Scientist: The target is a protein-tyrosine-phosphatase from Actinomycetes, or possibly one domain of it: MNRFRVLTVCTANVCRSPAAAAVLAAAVDEAGLSDSVEVGSAGTTWEAEGMPMDDRTAAALQRAGHRADLHAARTVHVNELAQWDLVLAMTLNHRETLQRQVEAAPELCAGTEVRMWGAFDPAMPEGATGSDLDVPDPWYEDDPAFDEMVARLERAVPSLLDAIRSRLD

The starting minibinder is: SEELIRRVREMLVKVRAGASVEEVIEFVKEVKKEVEDEKIKKLIEKFLKMLKEEGEKNPRLSFYILLAILELLQ

Here is the predicted structure of the unmutated complex.
């Protein structure tokens, strides 16, 4: 019926956001919430549409015990944002872009909350704000950066589940 | 710059349409010349090495490198 819908967003939807969605979806399922919560991912750029998940990202997810399902990169549009309850941006730039879209259609998107994924990470220093909360793009780093990205994404999951549960009630 | 970002987006489209690794290498060299940030220049040098060594046998590499550049320029 009306599930609580969570969308993760990065630039190209081939690395950070599909990994975040995979990690969160696994936790939603383990918590027995799959009938109440839907998790998806998207990107802010149209040039990547149809591209599969990055191979190193998929490998890192699998090493951490998560599913790396078939994926086709997609672009989020403003009328689509209205269909999501919680939109989780990987960086400040993503959050600002998405927030401007929500504010441009305030009645349509009245039920859409945009947050940074990093705002739910308990390892962030007290007072961390803005780009301090970014999930770094591992693409131009060495291979261990992909495992570090997955581990970083996992840190936010307990807090995200708590936030999601509070909204189901 | 906005003009440089536009050119990267155009090259992304060309790569989806089958642009050669050699064309991408030449474009990325141009991007390196126009970038002033030394940290970004060093990353682009790394990208050029990756393209020269792996670009022909990894057909998605050109596209992913251009996406990384797009992110760096924004």
């Amino acid at each position: 019926m009306n599930r609580f819908r969570v969308l993760t967003v990065c630039t190209a939807n081939v690395c950070r956001s599909p990994a975040a969605a995979a990690v969160l979806a696994a936790a939603v399922d383990e918590a027995g919430l799959s009938d109440s919560v839907e998790v998806g991912s998207a990107g802010t750029t149209w040039e990547a549409e149809g591209m599969p998940m990055d191979d190193r990202t998929a490998a890192a997810l699998q090493r951490a015990g998560h599913r790396a399902d078939l994926h086709a990169a997609r672009t989020v549009h403003v009328n689509e944002l209205a269909q999501w309850d919680l939109v989780l941006a990987m960086t400040l730039n993503h959050r600002e872009t998405l927030q401007r879209q929500v504010e441009a259609a305030p009645e349509l998107c009245a039920g859409t909350e945009v947050r940074m994924w990093g705002a739910f990470d308990p390892a962030m220093p007290e007072g961390a704000t803005g780009s301090d909360l970014d999930v770094p793009d591992p693409w131009y780093e060495d291979d261990p950066a992909f495992d570090e990205m997955v581990a970083r994404l996992e840190r936010a999951v307990p807090s995200l589940l708590d936030a999601i549960r509070s909204r189901l009630d | 710059s906005e003009e440089l970002i536009r050119r990267v987006r155009e090259m992304l489209v060309k790569v989806r349409a089958g642009a050669s690794v050699e064309e991408v290498i030449e474009f990325v060299k141009e991007v390196k010349k126009e970038v002033e940030d030394e940290k970004i220049k060093k990353l682009i040098e790394k990208f050029l090495k990756m393209l020269k060594e792996e670009g022909e046998k990894n057909p998605r590499l050109s596209f992913y490198i251009l996406l990384a550049i797009l992110e760096l320029l924004q």

Colleague: The structures and every gain or loss in binding are computed predictions, and no measurement has confirmed them.

Scientist: Would ordering L67S give me a better binder than the starting design?

Colleague: No, it is predicted to be worse. L67, on the binder's fourth helix, rests against the target's A12. With serine there, the binder has no reliable placement on the target. A small polar side chain probably cannot replace leucine's hydrophobic cover. The starting design remains the parent.

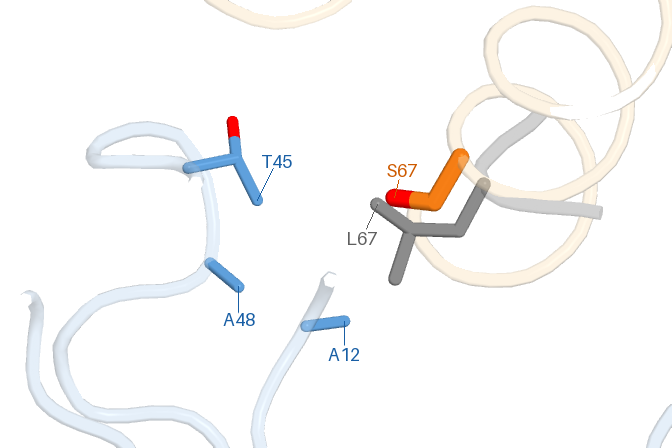
L67S beside the target's A12, T45 and A48, with the old side chain in gray, the new one in orange and target residues in blue. Only one of the repeated predictions is pictured each time, with dashes for its possible hydrogen bonds; only those that persist from model to model count as bonds in the text.

Scientist: How does L67D/E71K stack up against the parent?

Colleague: Behind it in predicted binding, again with an uncertain pose. The binder's E71, also on helix 4, hydrogen-bonds to the target's T11 and forms a salt bridge with the target's R16. Lysine reverses that charge, while aspartate puts a charge where leucine meets A12. Either could be responsible.

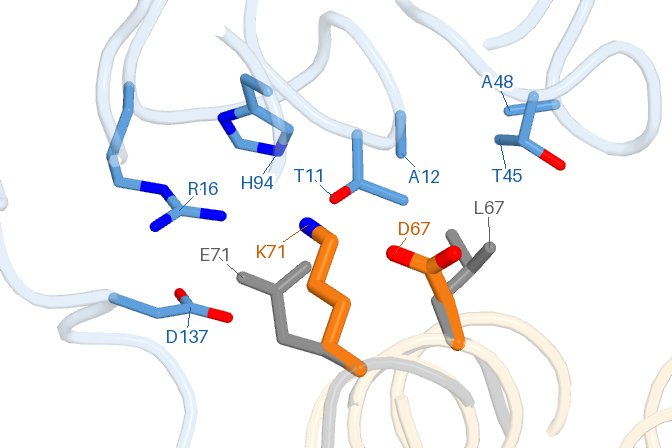
L67D/E71K laid onto the parent's pose, near the target's T11, A12, R16 and D137.

Scientist: If E71D were built, would it beat the parent?

Colleague: Probably not; they come out even. The shorter acid still reaches the target's T11 and R16, and still lies near the like charge of its D137. Keeping the carboxylate seems to matter more than its exact reach. E71 stays.

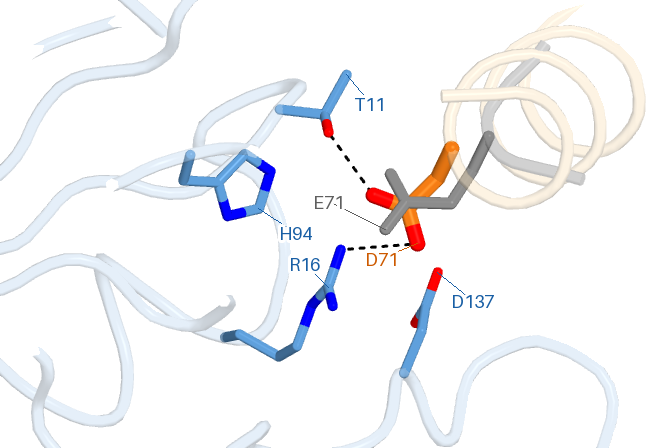
E71D with the target's T11, R16, H94 and D137.

Scientist: Would R60Q get me a better binder?

Colleague: No, the prediction is an equivalent one. R60, on helix 4, lies against the target's M51 and P52, whereas glutamine makes no lasting contact. That packing appears dispensable, and the parent is unchanged.

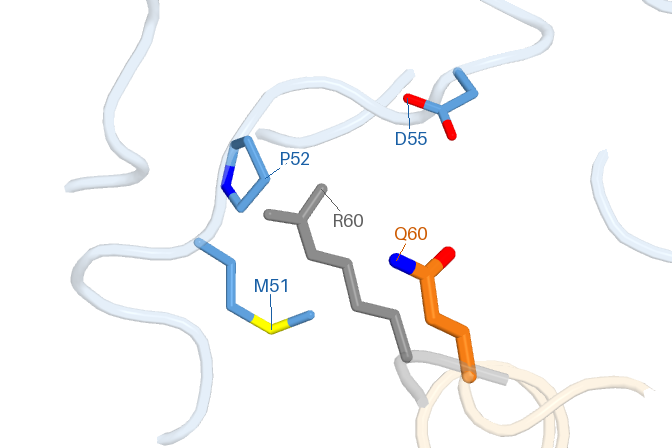
R60Q near the target's M51, P52 and D55.

Scientist: Where does Y64F stand against the parent?

Colleague: Roughly level in the predictions. Y64, on helix 4, sits against the target's V14, D54 and W139. Phenylalanine keeps V14 and W139 and exchanges D54 for M51, while the binder's R60 slips off P52. The hydroxyl apparently adds little, and the mutation is not kept.

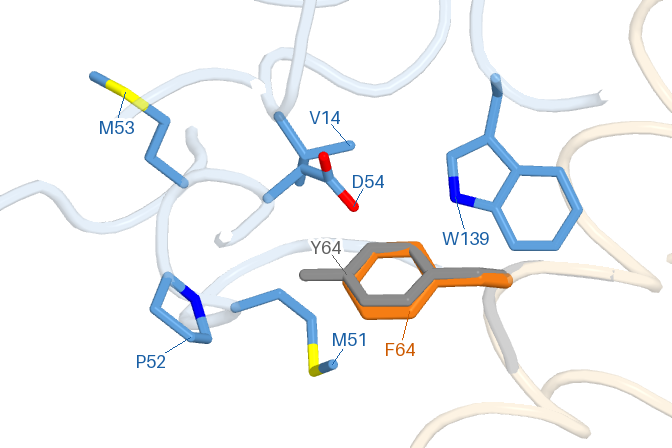
Y64F among the target's V14, M51, D54 and W139.

Scientist: Suppose F63Y were made. Would it outdo the parent?

Colleague: Probably not; it is expected to fall short. The binder's F63 nestles against the target's E47, A48 and M51, and the tyrosine mutant has no dependable pose. There may be no room or hydrogen-bond partner for a hydroxyl here, so F63 stays.

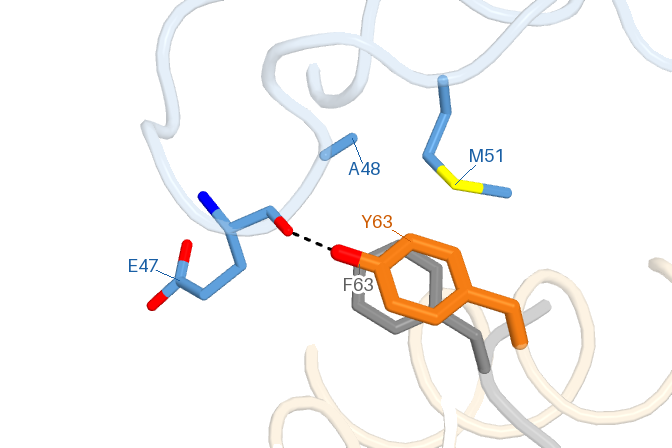
F63Y facing the target's E47, A48 and M51.

Scientist: Would I get a better binder by ordering R9H?

Colleague: Yes, by prediction. R9, on helix 1, has a salt bridge to the target's E47 and a hydrogen bond to its T45. Histidine gives those up and hydrogen-bonds to E47, still packing against it. Elsewhere, the binder's Y64 gains contact with M51, its R16 loses that contact, and its E71 is no longer close to the target's D137. A compact side chain may let the binder seat better, though the contacts don't settle it. This mutant becomes the parent.

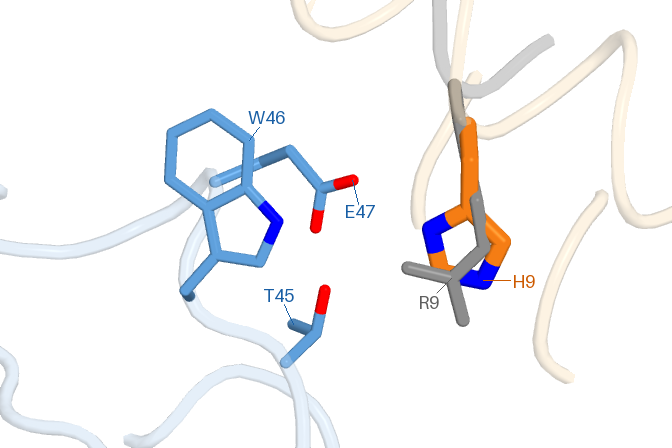
R9H beside the target's T45, W46 and E47.

Scientist: How does R60K/Y64H compare with that parent?

Colleague: It is predicted to be ahead. Histidine at 64 leaves the target's V14 and M51 but stays against W139 and adds a hydrogen bond to it. Lysine at 60 leaves M51 and P52 and only grazes D55 and W139. The binder's M50 and A68 now meet the target's Y140, while L43 loses it. The new hydrogen bond is a plausible cause, but the mutations arrive together, so neither can take the credit. Both are carried forward.

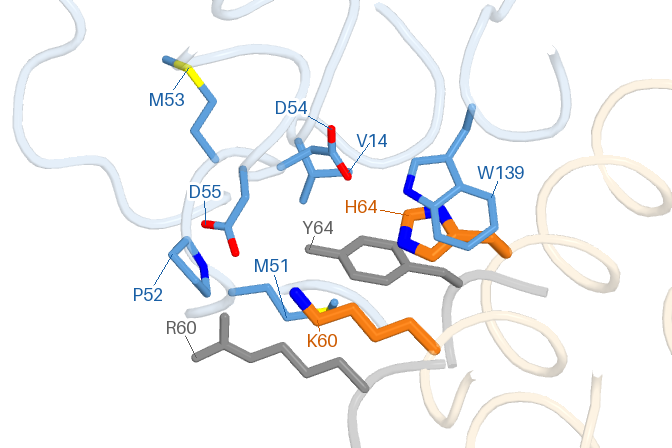
R60K/Y64H with the target's V14, M51, P52, D55 and W139.

Scientist: Assuming M50L/H64F were built, would it bind better than the parent?

Colleague: Probably not; it is modelled as weaker. Phenylalanine at 64 regains the target's V14 and M51 but cannot hydrogen-bond to W139. On helix 3, leucine at 50 loses methionine's contact with the target's Y140. Either loss could explain it, and the parent keeps M50 and H64.

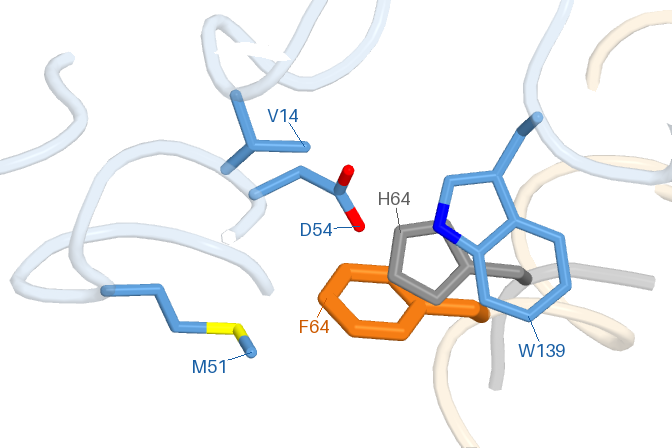
H64F, from M50L/H64F, with the target's V14, M51, D54 and W139.

Scientist: Would ordering L12Q/F47Y improve on what I have?

Colleague: No, it is predicted to be far worse, with no trustworthy pose. The binder's L12, on helix 1, lies against the target's E47, and the binder's F47, on helix 3, against the target's Y140. Both mutations add polarity to nonpolar packing residues, which may be the trouble, but their effects can't be separated. Neither is kept.

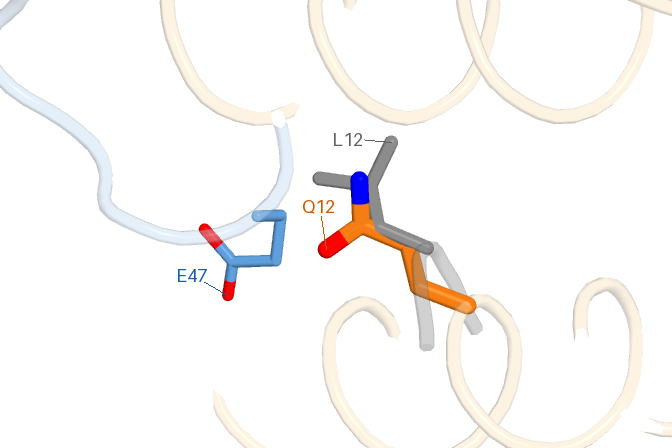
L12Q, from L12Q/F47Y, beside the target's E47.

Scientist: How does A68G fare against the parent?

Colleague: It comes out ahead in computed binding. A68, on helix 4, touches the target's Y140, and glycine replaces that contact with a hydrogen bond from its own backbone. Glycine usually costs a helix some stability, but removing the methyl group may let the tyrosine come close enough to bond. A68G joins the parent.

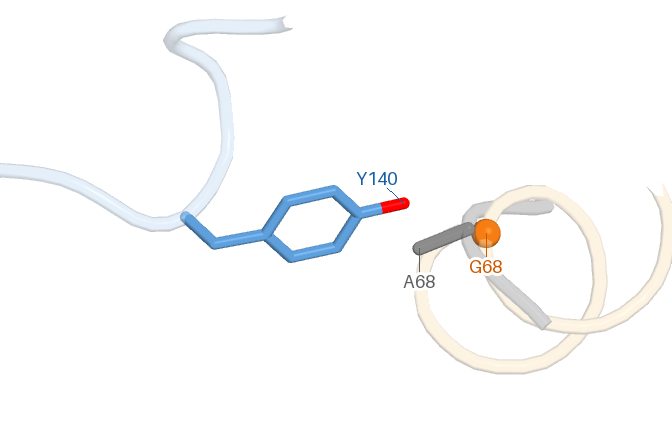
A68G next to the target's Y140.

Scientist: If someone built N58D, would it beat the parent?

Colleague: Probably not; the prediction has it falling short. N58, in the binder loop before helix 4, just brushes the target's W139. Aspartate loses that touch, and the binder's I65 comes off Y140. Such small changes don't clearly explain the result. N58 stays.

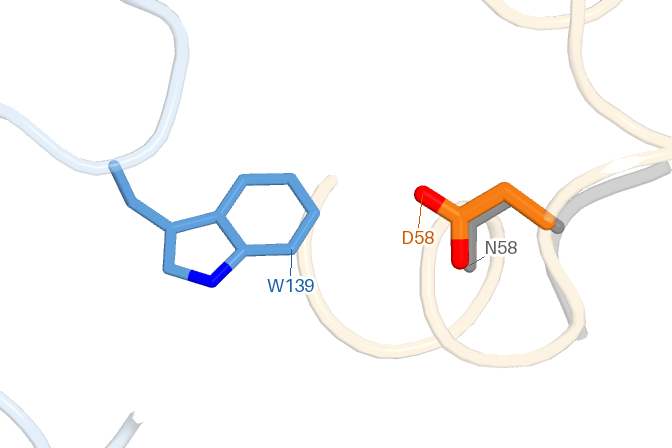
N58D near the target's W139.

Scientist: Would L72H give me a better binder?

Colleague: Yes, it is expected to. L72, near the end of helix 4, has no lasting target contact in this parent, and histidine lightly touches the target's N93. The binder's K60 now settles against W139 and its E71 against H94, although I65 leaves Y140. The benefit may come from a small shift of the helix more than from histidine's own contact. This is the new parent.

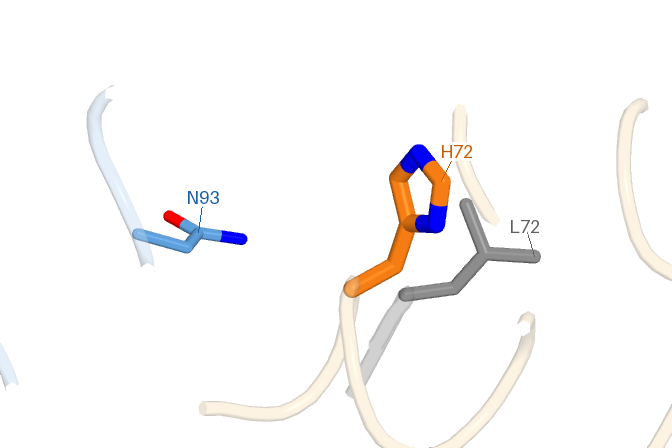
L72H near the target's N93.

Scientist: How does F47L measure up?

Colleague: Behind the parent, as predicted binding goes. Both side chains at binder position 47 pack against the target's Y140, so no lost contact accounts for it. An aromatic ring may fit the tyrosine better, or support the binder's own fold. F47 is retained.

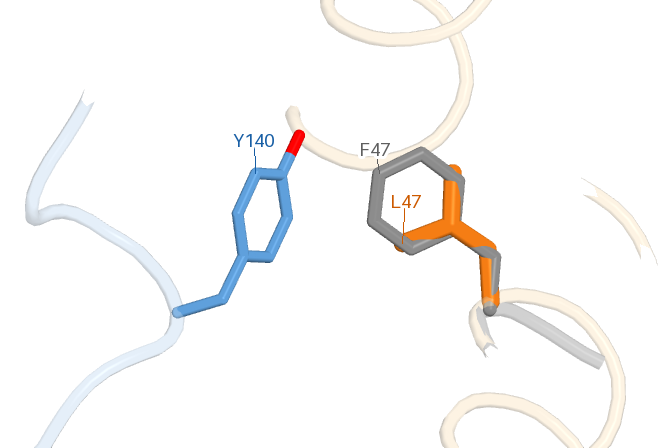
F47L against the target's Y140.

Scientist: Assuming E71Q were made, would it beat the parent?

Colleague: Probably not; it is predicted to fall far short. Glutamine keeps the hydrogen bond to the target's T11 but loses the salt bridge to the target's R16, the packing on H94 and a backbone hydrogen bond to N93. It also removes the like-charge pairing with D137, which is present again in this parent, but that doesn't compensate. Since aspartate was tolerated earlier, the negative charge looks like the key feature. E71 stays.

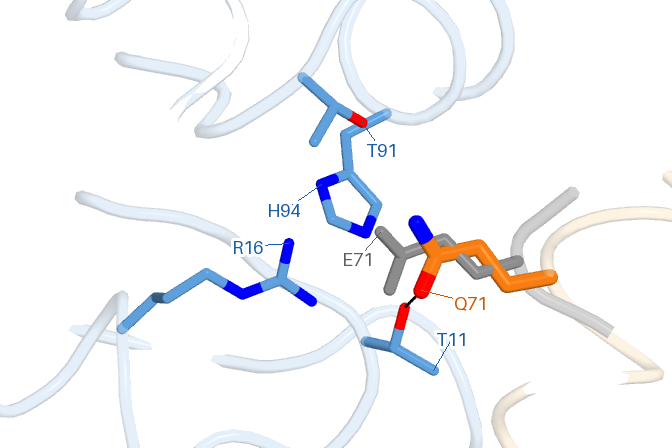
E71Q with the target's T11, R16, T91 and H94.

Scientist: Would ordering L12I get me a better binder?

Colleague: No, an equivalent one by prediction. Isoleucine lies against the target's E47 as leucine does, though the binder's H9 stops packing there. Either branched hydrophobic side chain seems to serve, and the parent keeps leucine.

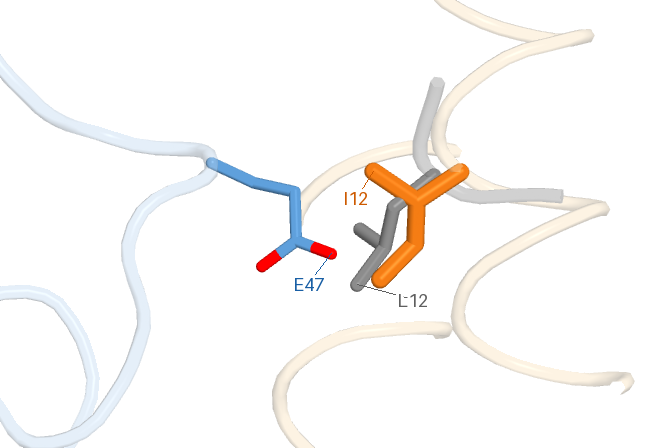
L12I beside the target's E47.

Scientist: And how does L12K stack up?

Colleague: Far behind in predicted binding, with no reliable pose. Lysine might look like a natural partner for the target's E47, but leucine's contact there is packing, presumably against the glutamate's nonpolar portion. Together with the isoleucine result, this suggests that position 12 needs a hydrophobic side chain. L12 stays.

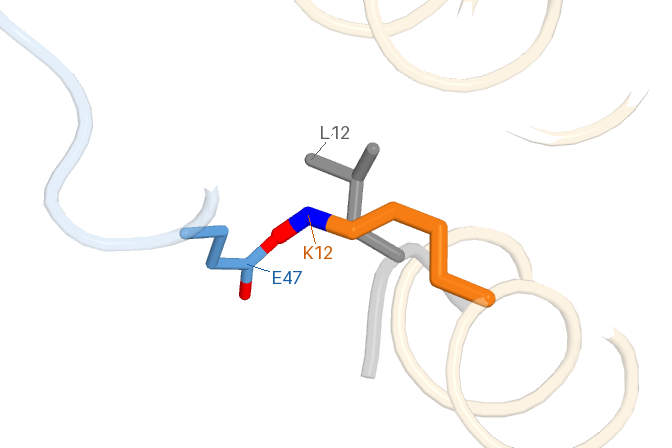
L12K near the target's E47.

Scientist: If K32L/M50K were built, would it outperform the parent?

Colleague: Probably not; they are modelled as even. Binder position 32, on helix 2, makes no sustained target contact with either residue. Lysine at 50 packs against the target's Y140 as methionine does and adds a hydrogen bond to its backbone. A long, flexible chain seems acceptable there, but the pair brings no net gain and is not kept.

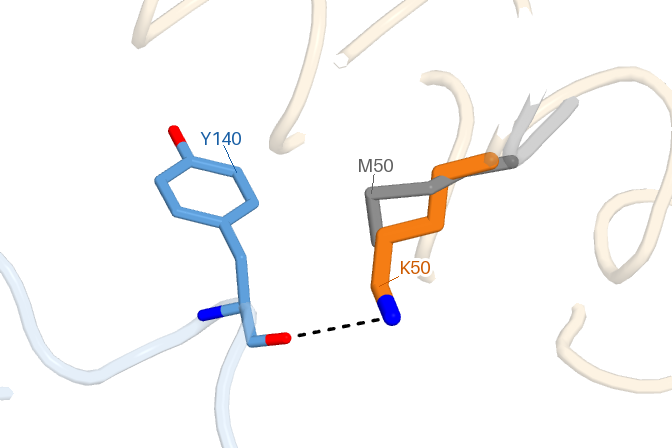
M50K, from K32L/M50K, against the target's Y140.

Scientist: Which design is the best overall?

Colleague: The one carrying R9H/R60K/Y64H/A68G/L72H, which has a confidently modelled interface and is predicted to bind far better than the start. Its sequence is: SEELIRRVHEMLVKVRAGASVEEVIEFVKEVKKEVEDEKIKKLIEKFLKMLKEEGEKNPKLSFHILLGILEHLQ

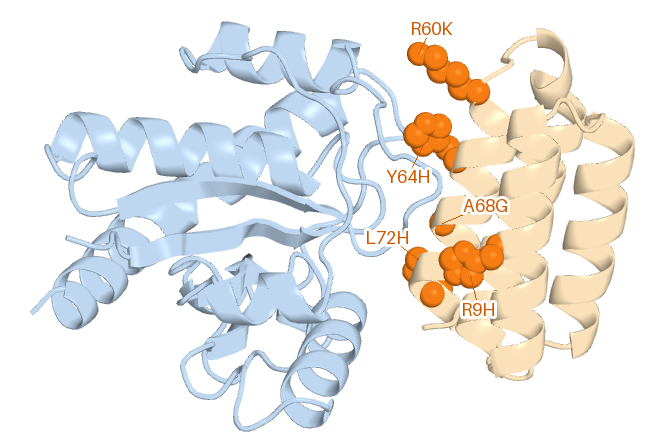
The whole final complex, with the target in pale blue, the binder in pale orange and side chains that differ from the start as orange spheres.

Scientist: So what does this target want from a binder?

Colleague: The predictions favor an acid at binder position 71, facing the target's R16 and T11. Around the target's W139 and Y140, they favor phenylalanine at 47 and glycine at 68, whose backbone can bond to the tyrosine. Histidine at 64, adopted together with lysine at 60, supplies a hydrogen bond to W139, and a long side chain at 50 covers Y140.

At the target's E47, they favor histidine at binder position 9, leucine or isoleucine at 12, and phenylalanine at 63, which also reaches A48 and M51. Leucine is preferred over serine at 67, and histidine over leucine at 72. The binder's V13, R16, K46 and L61 also contact the target, but no mutant tests them.

The changes to avoid, on these predictions, are removing the negative charge at 71, placing lysine at 12 or aspartate at 58, adding a hydroxyl to F63, and trading the binder's F47 for leucine.